The target is bacterial 2-amino-4-hydroxy-6-hydroxymethyldihydropteridine pyrophosphokinase.

Target sequence: MWTRCIIALGSNLGDKRTNLNYALDRLEETSHIRVETRSSYRETDPVGYVDQPRFLNAAALLSTRLSPVDLLGAMQKIEADMGRQRTVIWGPRTIDLDLLFYGDSVVNTLELVLPHPGIQERLFVLDPLVEIASEWIHPVYKKSVYELRQELIAWIIRHHGNRSADYADYRRL

Starting nanobody, numbered sequentially along the chain: QVQLVETGGGLVQPGGSLRLSCTASGFTLGDFPVTWYRQAPGKQRELVAVIGMLGSFTNYTDSVRGRFTISRDNTKNMVYLQMNSLKPEDTAVYYCNVYKGHSWGQGTQVTVSS

Here is the predicted structure of the unmutated complex.
């Protein structure tokens, strides 16, 4: 049967908007994958090494008949075909595709952790999620992505005073 | 050069405790989710615990839930695994890595034996 899932997309090398569009087109062309909704595209500062170009980030809601592992494989094939190279940890990338949710599945294997362990700790992930799926329930915390975003904002405010747009852990679009 | 270093393993009696440490050189560990894995003799490597970048998300494999605690101190670039109520079945080499990391350290041996 078809299962709803959510992915994150990022690019900080080449024509970033074209890269995101192409990756979504390749997903739509893949048997047993449908792209249902995509977020707006948002520019963010890089995580880790800040001496690299800014990222363009998005999220997409998909439907699939593939298993989580097979969907991950299809996503990795698209990354490889678009010339992704793992030569520097967190360096510039043509495309980066991450599986965030697969229905309400909880998976903890060497190959795959679902829900993705970074979801509730980065605004560049939560902002597009709230745009396309604000009421989606995180199956571990039993909270919507909207609630998780509001909690992260409150955490950022408490740990940095009022506001700070320049700190990596609370980057804005 | 990117390198992960695990320390804190040893020989301990059943019911004992150990604290494992994970650090990295060549990158900031605090920018990533970090996972502890283990590999027992003759078995495949398995996930033990995962922690998010801010330490607000943690999860564990069922066999260690309630006995092991993953934590992090990003000011020291360190991630820890507190292992309590150890059992012989916890005997393994323990590895840390960032989630989906491809570079592995040497690991640290934990042996639980009478």
């Amino acid at each position: 049967m078809w299962t709803r899932c959510i992915i994150a997309l990022g690019s900080n090398l080449g024509d970033k908007r074209t890269n995101l569009n192409y990756a979504l087109d390749r997903l739509e062309e893949t048997s047993h994958i449908r792209v249902e909704t995509r977020s707006s595209y948002r520019e963010t500062d890089p995580v880790g090494y800040v001496d690299q170009p800014r990222f363009l980030n998005a999220a997409a809601l998909l439907s699939t008949r593939l298993s989580p592992v097979d969907l991950l494989g299809a996503m990795q094939k698209i990354e490889a075909d678009m010339g992704r190279q793992r030569t520097v940890i967190w360096g510039p990338r043509t495309i980066d595709l991450d599986l965030l949710f697969y229905g309400d599945s909880v998976v903890n294997t060497l190959e795959l952790v679902l829900p993705h362990p970074g979801i509730q700790e980065r605004l560049f992930v939560l902002d597009p999620l709230v745009e396309i799926a604000s009421e989606w329930i995180h199956p571990v915390y039993k909270k919507s992505v909207y609630e998780l975003r509001q909690e992260l904002i409150a955490w950022i405010i408490r740990h940095h005073g009022n506001r700070s747009a320049d700190y990596a852990d609370y980057r804005r679009l | 050069q990117v390198q992960l270093v695990e320390t804190g393993g040893g020989l301990v009696q059943p019911g004992g405790s150990l604290r494992l440490s994970c650090t990295a050189s060549g990158f900031t560990l605090g920018d990533f989710p970090v996972t502890w894995y283990r590999q027992a003799p003759g078995k495949q490597r398995e996930l033990v615990a995962v922690i998010g970048m801010l330490g607000s998300f943690t999860n564990y494999t069922d066999s260690v839930r309630g006995r092991f605690t993953i934590s992090r101190d990003n000011t020291k670039n360190m991630v820890y695994l507190q292992m309590n109520s150890l059992k012989p079945e916890d005997t393994a080499v323990y590895y840390c890595n960032v989630y989906k990391g491809h570079s592995w350290g040497q690991g640290t041996q934990v042996t639980v034996s009478s």

All structures and binding effects here are computed, and none has been tested experimentally.

The first variant changes the binder's CDR2, L to V at position 54 and F to Y at position 57, and is predicted to stabilize binding. V54 keeps its backbone hydrogen bond to target E121 but no longer reaches W155. Y57 still lies against target P117 and Y141 and adds H138 and V140, a partly polar patch that may suit a hydroxyl-bearing ring. Neither change can take sole credit. This variant becomes the template, the best design so far, on which further changes are made.

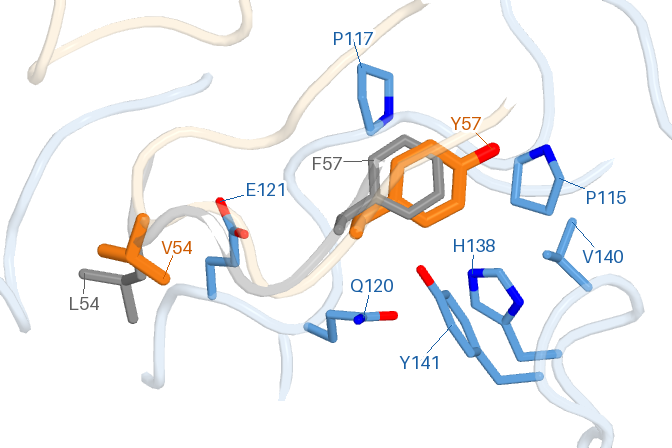
F to Y at position 57 and L to V at position 54 near target P117, E121, H138 and Y141, with old side chains gray, new ones orange and target residues blue. Each close-up shows one of several predicted models, with close polar atoms joined by dashes; the text counts only contacts that most of the models share.

With G to S at position 52 in CDR2 and K to Y at position 100 in CDR3, predicted binding is much worse. G52 only grazes target P117 and E121, as K100 does L72 and D98. The variant cannot be placed reliably, so crowding at 52 and the lost charge at 100 are only possible causes.

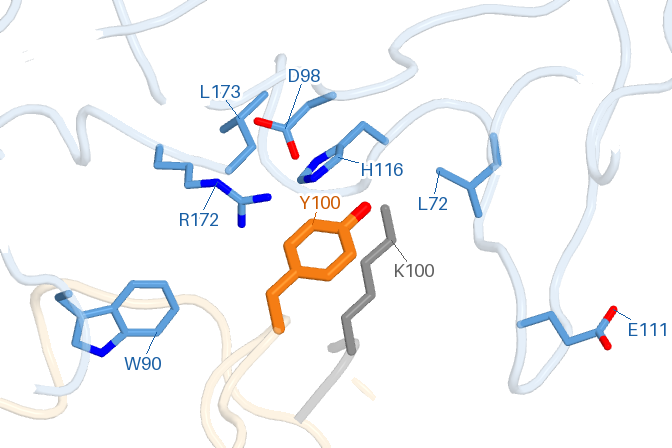
K to Y at position 100, near target L72, W90 and D98.

The binder bearing S to V at position 56 and Y to M at position 99 is expected to stick far less well than the template. S56 hydrogen-bonds to target Q120 and E121, while Y99 bonds to the V113 backbone and rests against H116 and P117. Both hydroxyls disappear, a plausible cost, though no dependable model emerges to confirm it.

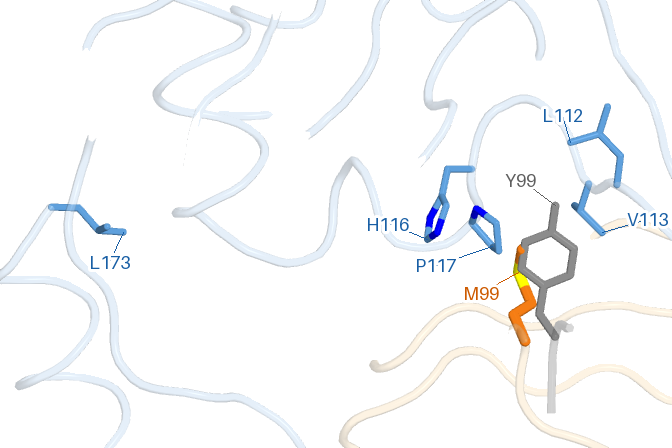
Y to M at position 99, near target V113, H116 and P117.

After F to W at position 32 in CDR1, the modeled grip is far looser than the template's. F32 sits against target W90. The larger indole may not fit there, but its placement is uncertain.

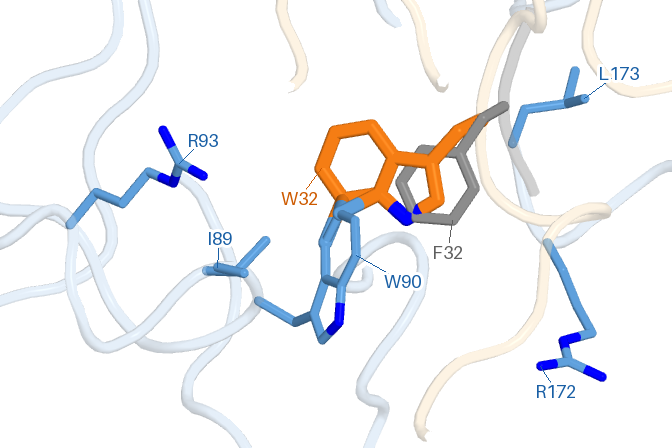
F to W at position 32, near target I89 and W90.

According to the prediction, N to T at position 59 in CDR2 binds worse than the template. N59 brushes target V106, N108 and V140, whereas T59 brushes only Y141. Binder L47, V50 and M53 also lose contact with target T109, P117 and G118, respectively, suggesting that the branched side chain shifts the wider fit.

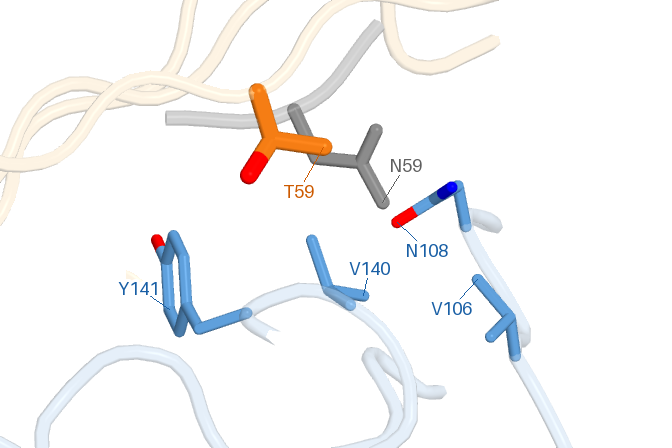
N to T at position 59, near target V106, N108, V140 and Y141.

Combining V to M at position 34 in CDR1 with V to L at position 54 lowers predicted affinity. Neither residue at 34 touches the target steadily. L54 reaches target W155 and Y167, but the backbone bonds from binder G55 to target E121 and from S56 to Q120 vanish. The extra hydrophobic contact apparently does not compensate, though either change could be disturbing the loop.

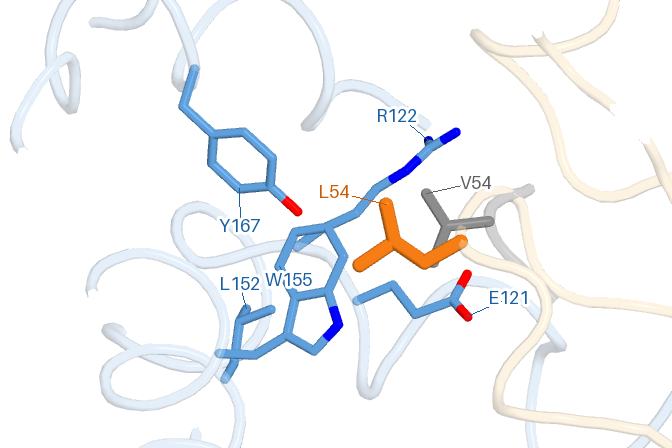
V to L at position 54, near target E121, W155 and Y167.

Changing F to L at position 32 and Y to F at position 57 is predicted to be strongly destabilizing, with no trustworthy placement. The pair removes the ring against target W90 and the hydroxyl from the ring beside H138 and V140. Since the starting design docks with F57, suspicion leans toward L32.

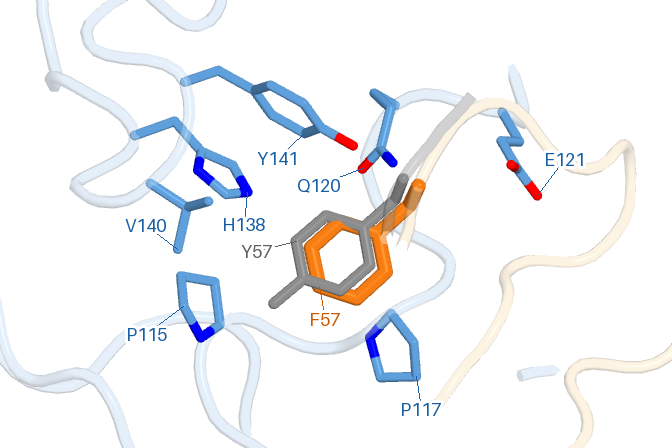
Y to F at position 57, near target P117, H138, V140 and Y141.

For G to K at position 55 and K to R at position 100, the forecast is much poorer binding. The G55 backbone bonds to target E121, and this turn may need glycine's flexibility. Arginine preserves the positive charge of K100, which lies near target D98, but is bulkier. Without a convincing model, the effects cannot be separated.

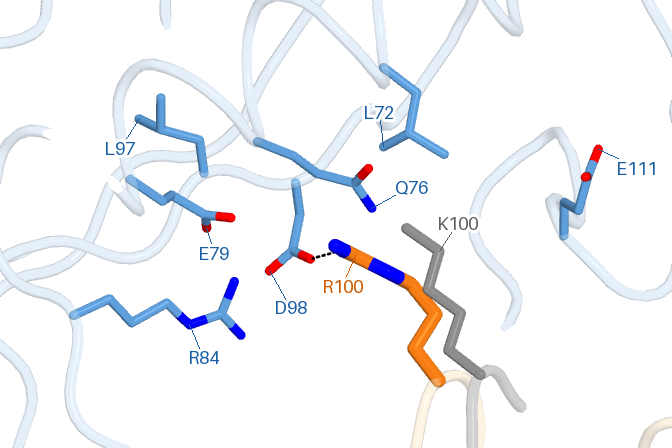
K to R at position 100, near target L72, D98 and E111.

With Y to N at position 57 alone, the binder is predicted to stick far less well than the template, and its position is unresolved. A short amide probably cannot cover target P117, H138, V140 and Y141 as the ring does.

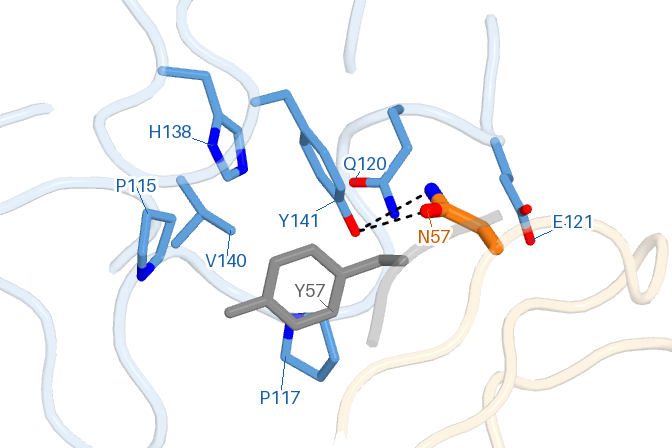
Y to N at position 57, near target P117, H138, V140 and Y141.

After G to L at position 30 in CDR1, the computed hold is much looser. G30 scarcely meets target R122, and the variant has no settled placement, so contacts do not explain the loss. The loop's shape may depend on glycine.

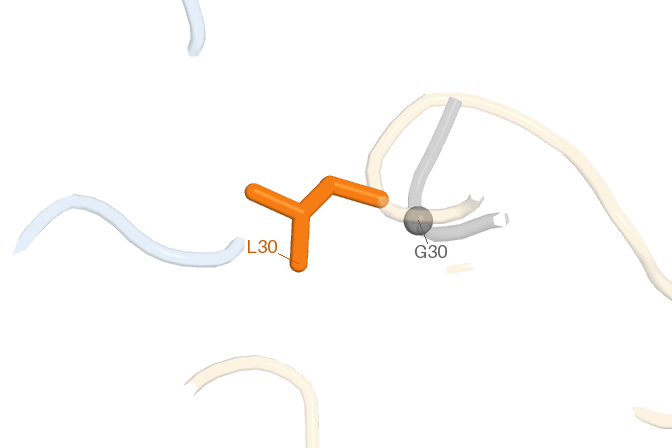
G to L at position 30, with no target residue close enough to draw.

The prediction has P to D at position 33 in CDR1 binding far better than the template. D33 keeps proline's contact with target P117 and adds a salt bridge to R122. That pairing seems to outweigh both the like charge of nearby target E121 and the lost contact between binder M53 and target G118. This variant becomes the template.

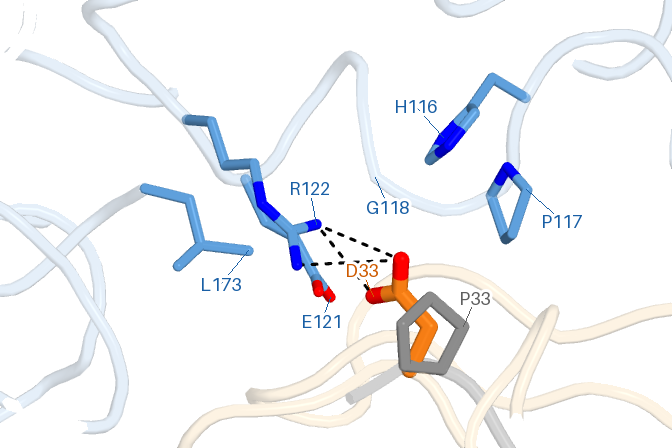
P to D at position 33, near target P117, E121 and R122.

Predicted affinity falls sharply with M to D at position 53 and T to V at position 58, both in CDR2. M53 lies along target E121 and R122, and the T58 backbone bonds to Y141. No reliable complex emerges, but another carboxylate beside target E121 and binder D33 could well be repulsive.

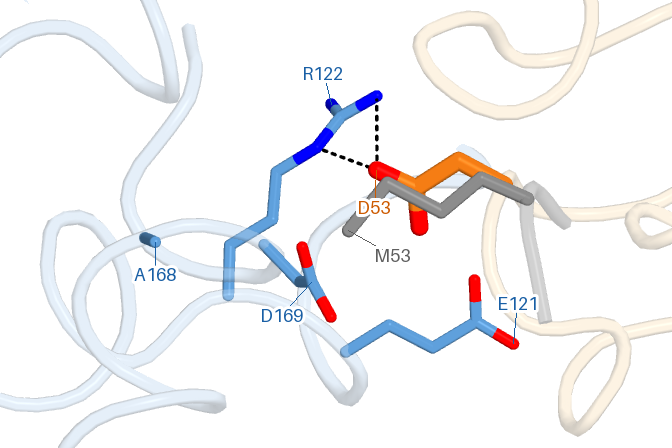
M to D at position 53, near target E121 and R122.

Pairing D to I at position 31 in CDR1 with Y to M at position 99 is computed to destabilize binding greatly. I31 touches target Y170 in place of V47. M99 keeps target V113 and P117 but loses H116 and the hydrogen bond, while framework R45 leaves target L110. Both changes may contribute.

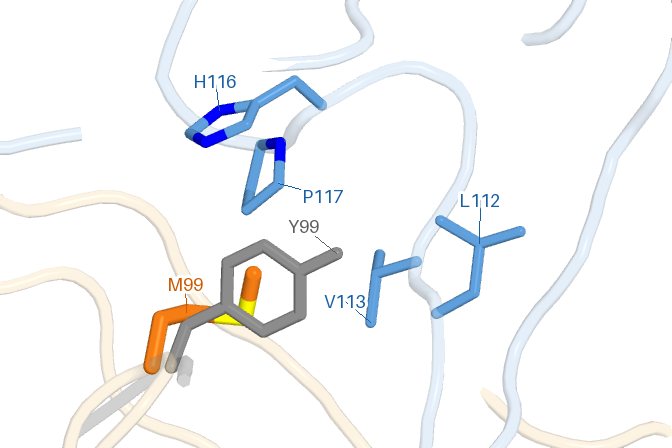
Y to M at position 99, near target L112, V113, H116 and P117.

For Y to F at position 99 alone, the model points to worse binding. The ring still meets target V113, H116 and P117, but the bond to the V113 backbone is gone, and binder R45 again leaves target L110. Since only the hydroxyl is removed, it probably helps anchor CDR3.

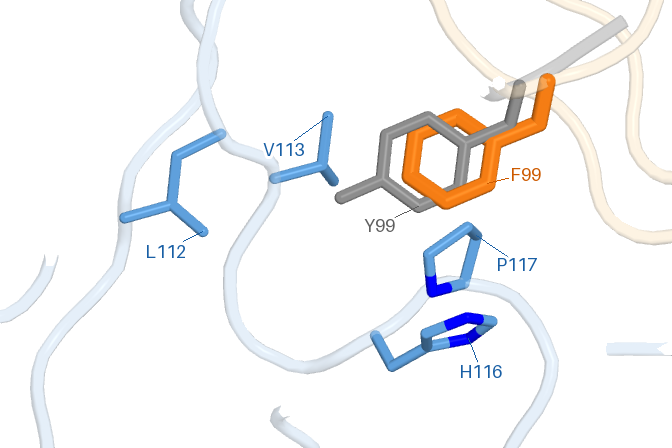
Y to F at position 99, near target V113, H116 and P117.

The binder carrying F to Q at position 32 and Y to V at position 99 is expected to stick far more weakly than the template. It gives up one ring against target W90 and another against H116 and P117. Either loss could explain why it finds no clear placement.

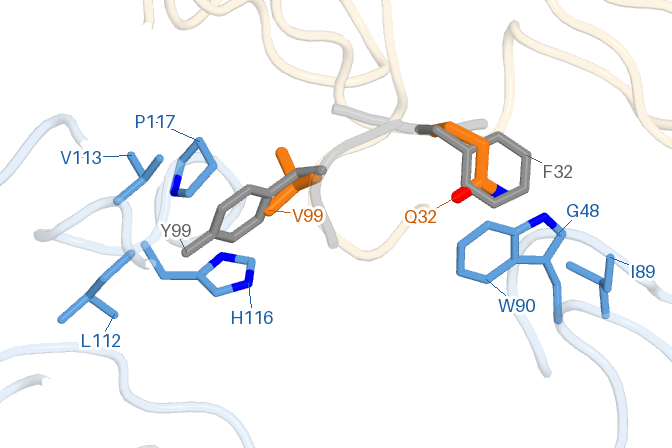
F to Q at position 32 and Y to V at position 99, near target W90, V113, H116 and P117.

After G to K at position 52 and H to W at position 102 in CDR3, the predicted hold is far looser and the docking uncertain. H102 has no steady target contact. G52 lies near target P117 and E121, and both variants that enlarge it fare badly, hinting at limited room, although neither isolates it.

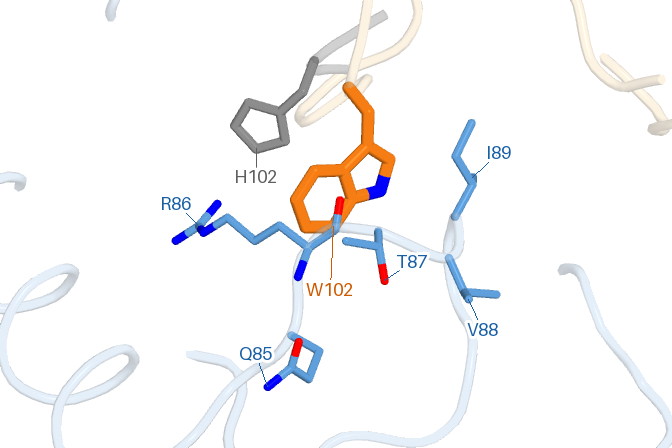
H to W at position 102, laid onto the earlier design's pose near target R86, T87, V88 and I89.

By the prediction, D to H at position 33 with Y to W at position 99 binds much worse than the template. Histidine lacks the negative charge that pairs with target R122, and tryptophan lacks the hydroxyl that reaches V113. With no credible complex, the blame cannot be divided.

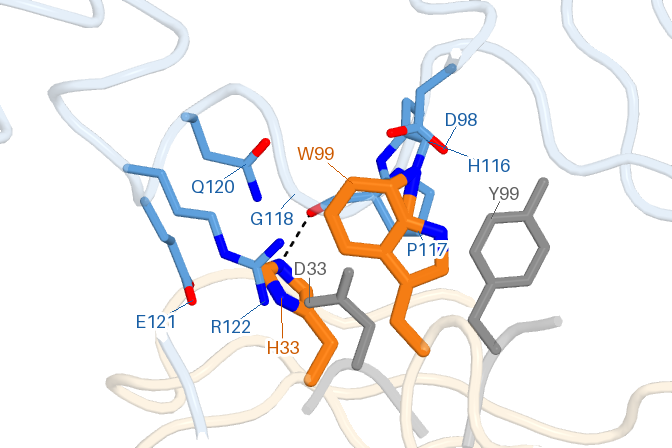
D to H at position 33 and Y to W at position 99, near target H116, P117, E121 and R122.

The best design overall carries P to D at position 33, L to V at position 54 and F to Y at position 57. Its interface is confidently modeled, and it is predicted to bind far better than the starting nanobody.

Final sequence: QVQLVETGGGLVQPGGSLRLSCTASGFTLGDFDVTWYRQAPGKQRELVAVIGMVGSYTNYTDSVRGRFTISRDNTKNMVYLQMNSLKPEDTAVYYCNVYKGHSWGQGTQVTVSS

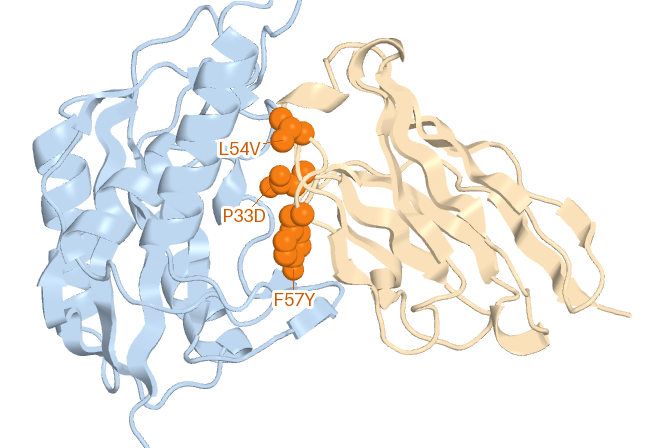
The whole final complex, with the target pale blue, the binder pale orange and the side chains that differ from the start as orange spheres.

The predictions favor a binder that surrounds target P117 and engages its charged neighbors. That means aspartate at binder position 33 to pair with target R122, tyrosine at 57 over P117, H138, V140 and Y141, and tyrosine at 99 to cover H116 and bond to the V113 backbone. Binder F32 seems the right size for target W90. CDR2 residues 53 to 57 grip target E121 through their backbone, helped by the S56 hydroxyl, and framework Y37, R45 and W104 enclose target L110.

Single changes argue against bulk at binder position 30, tryptophan at 32, a small polar residue at 57, threonine at 59 and loss of the hydroxyl at 99. Paired changes suggest, less firmly, keeping G52, V54, G55 and K100, which forms a salt bridge with target D98 in the final model, and avoiding an acid at 53.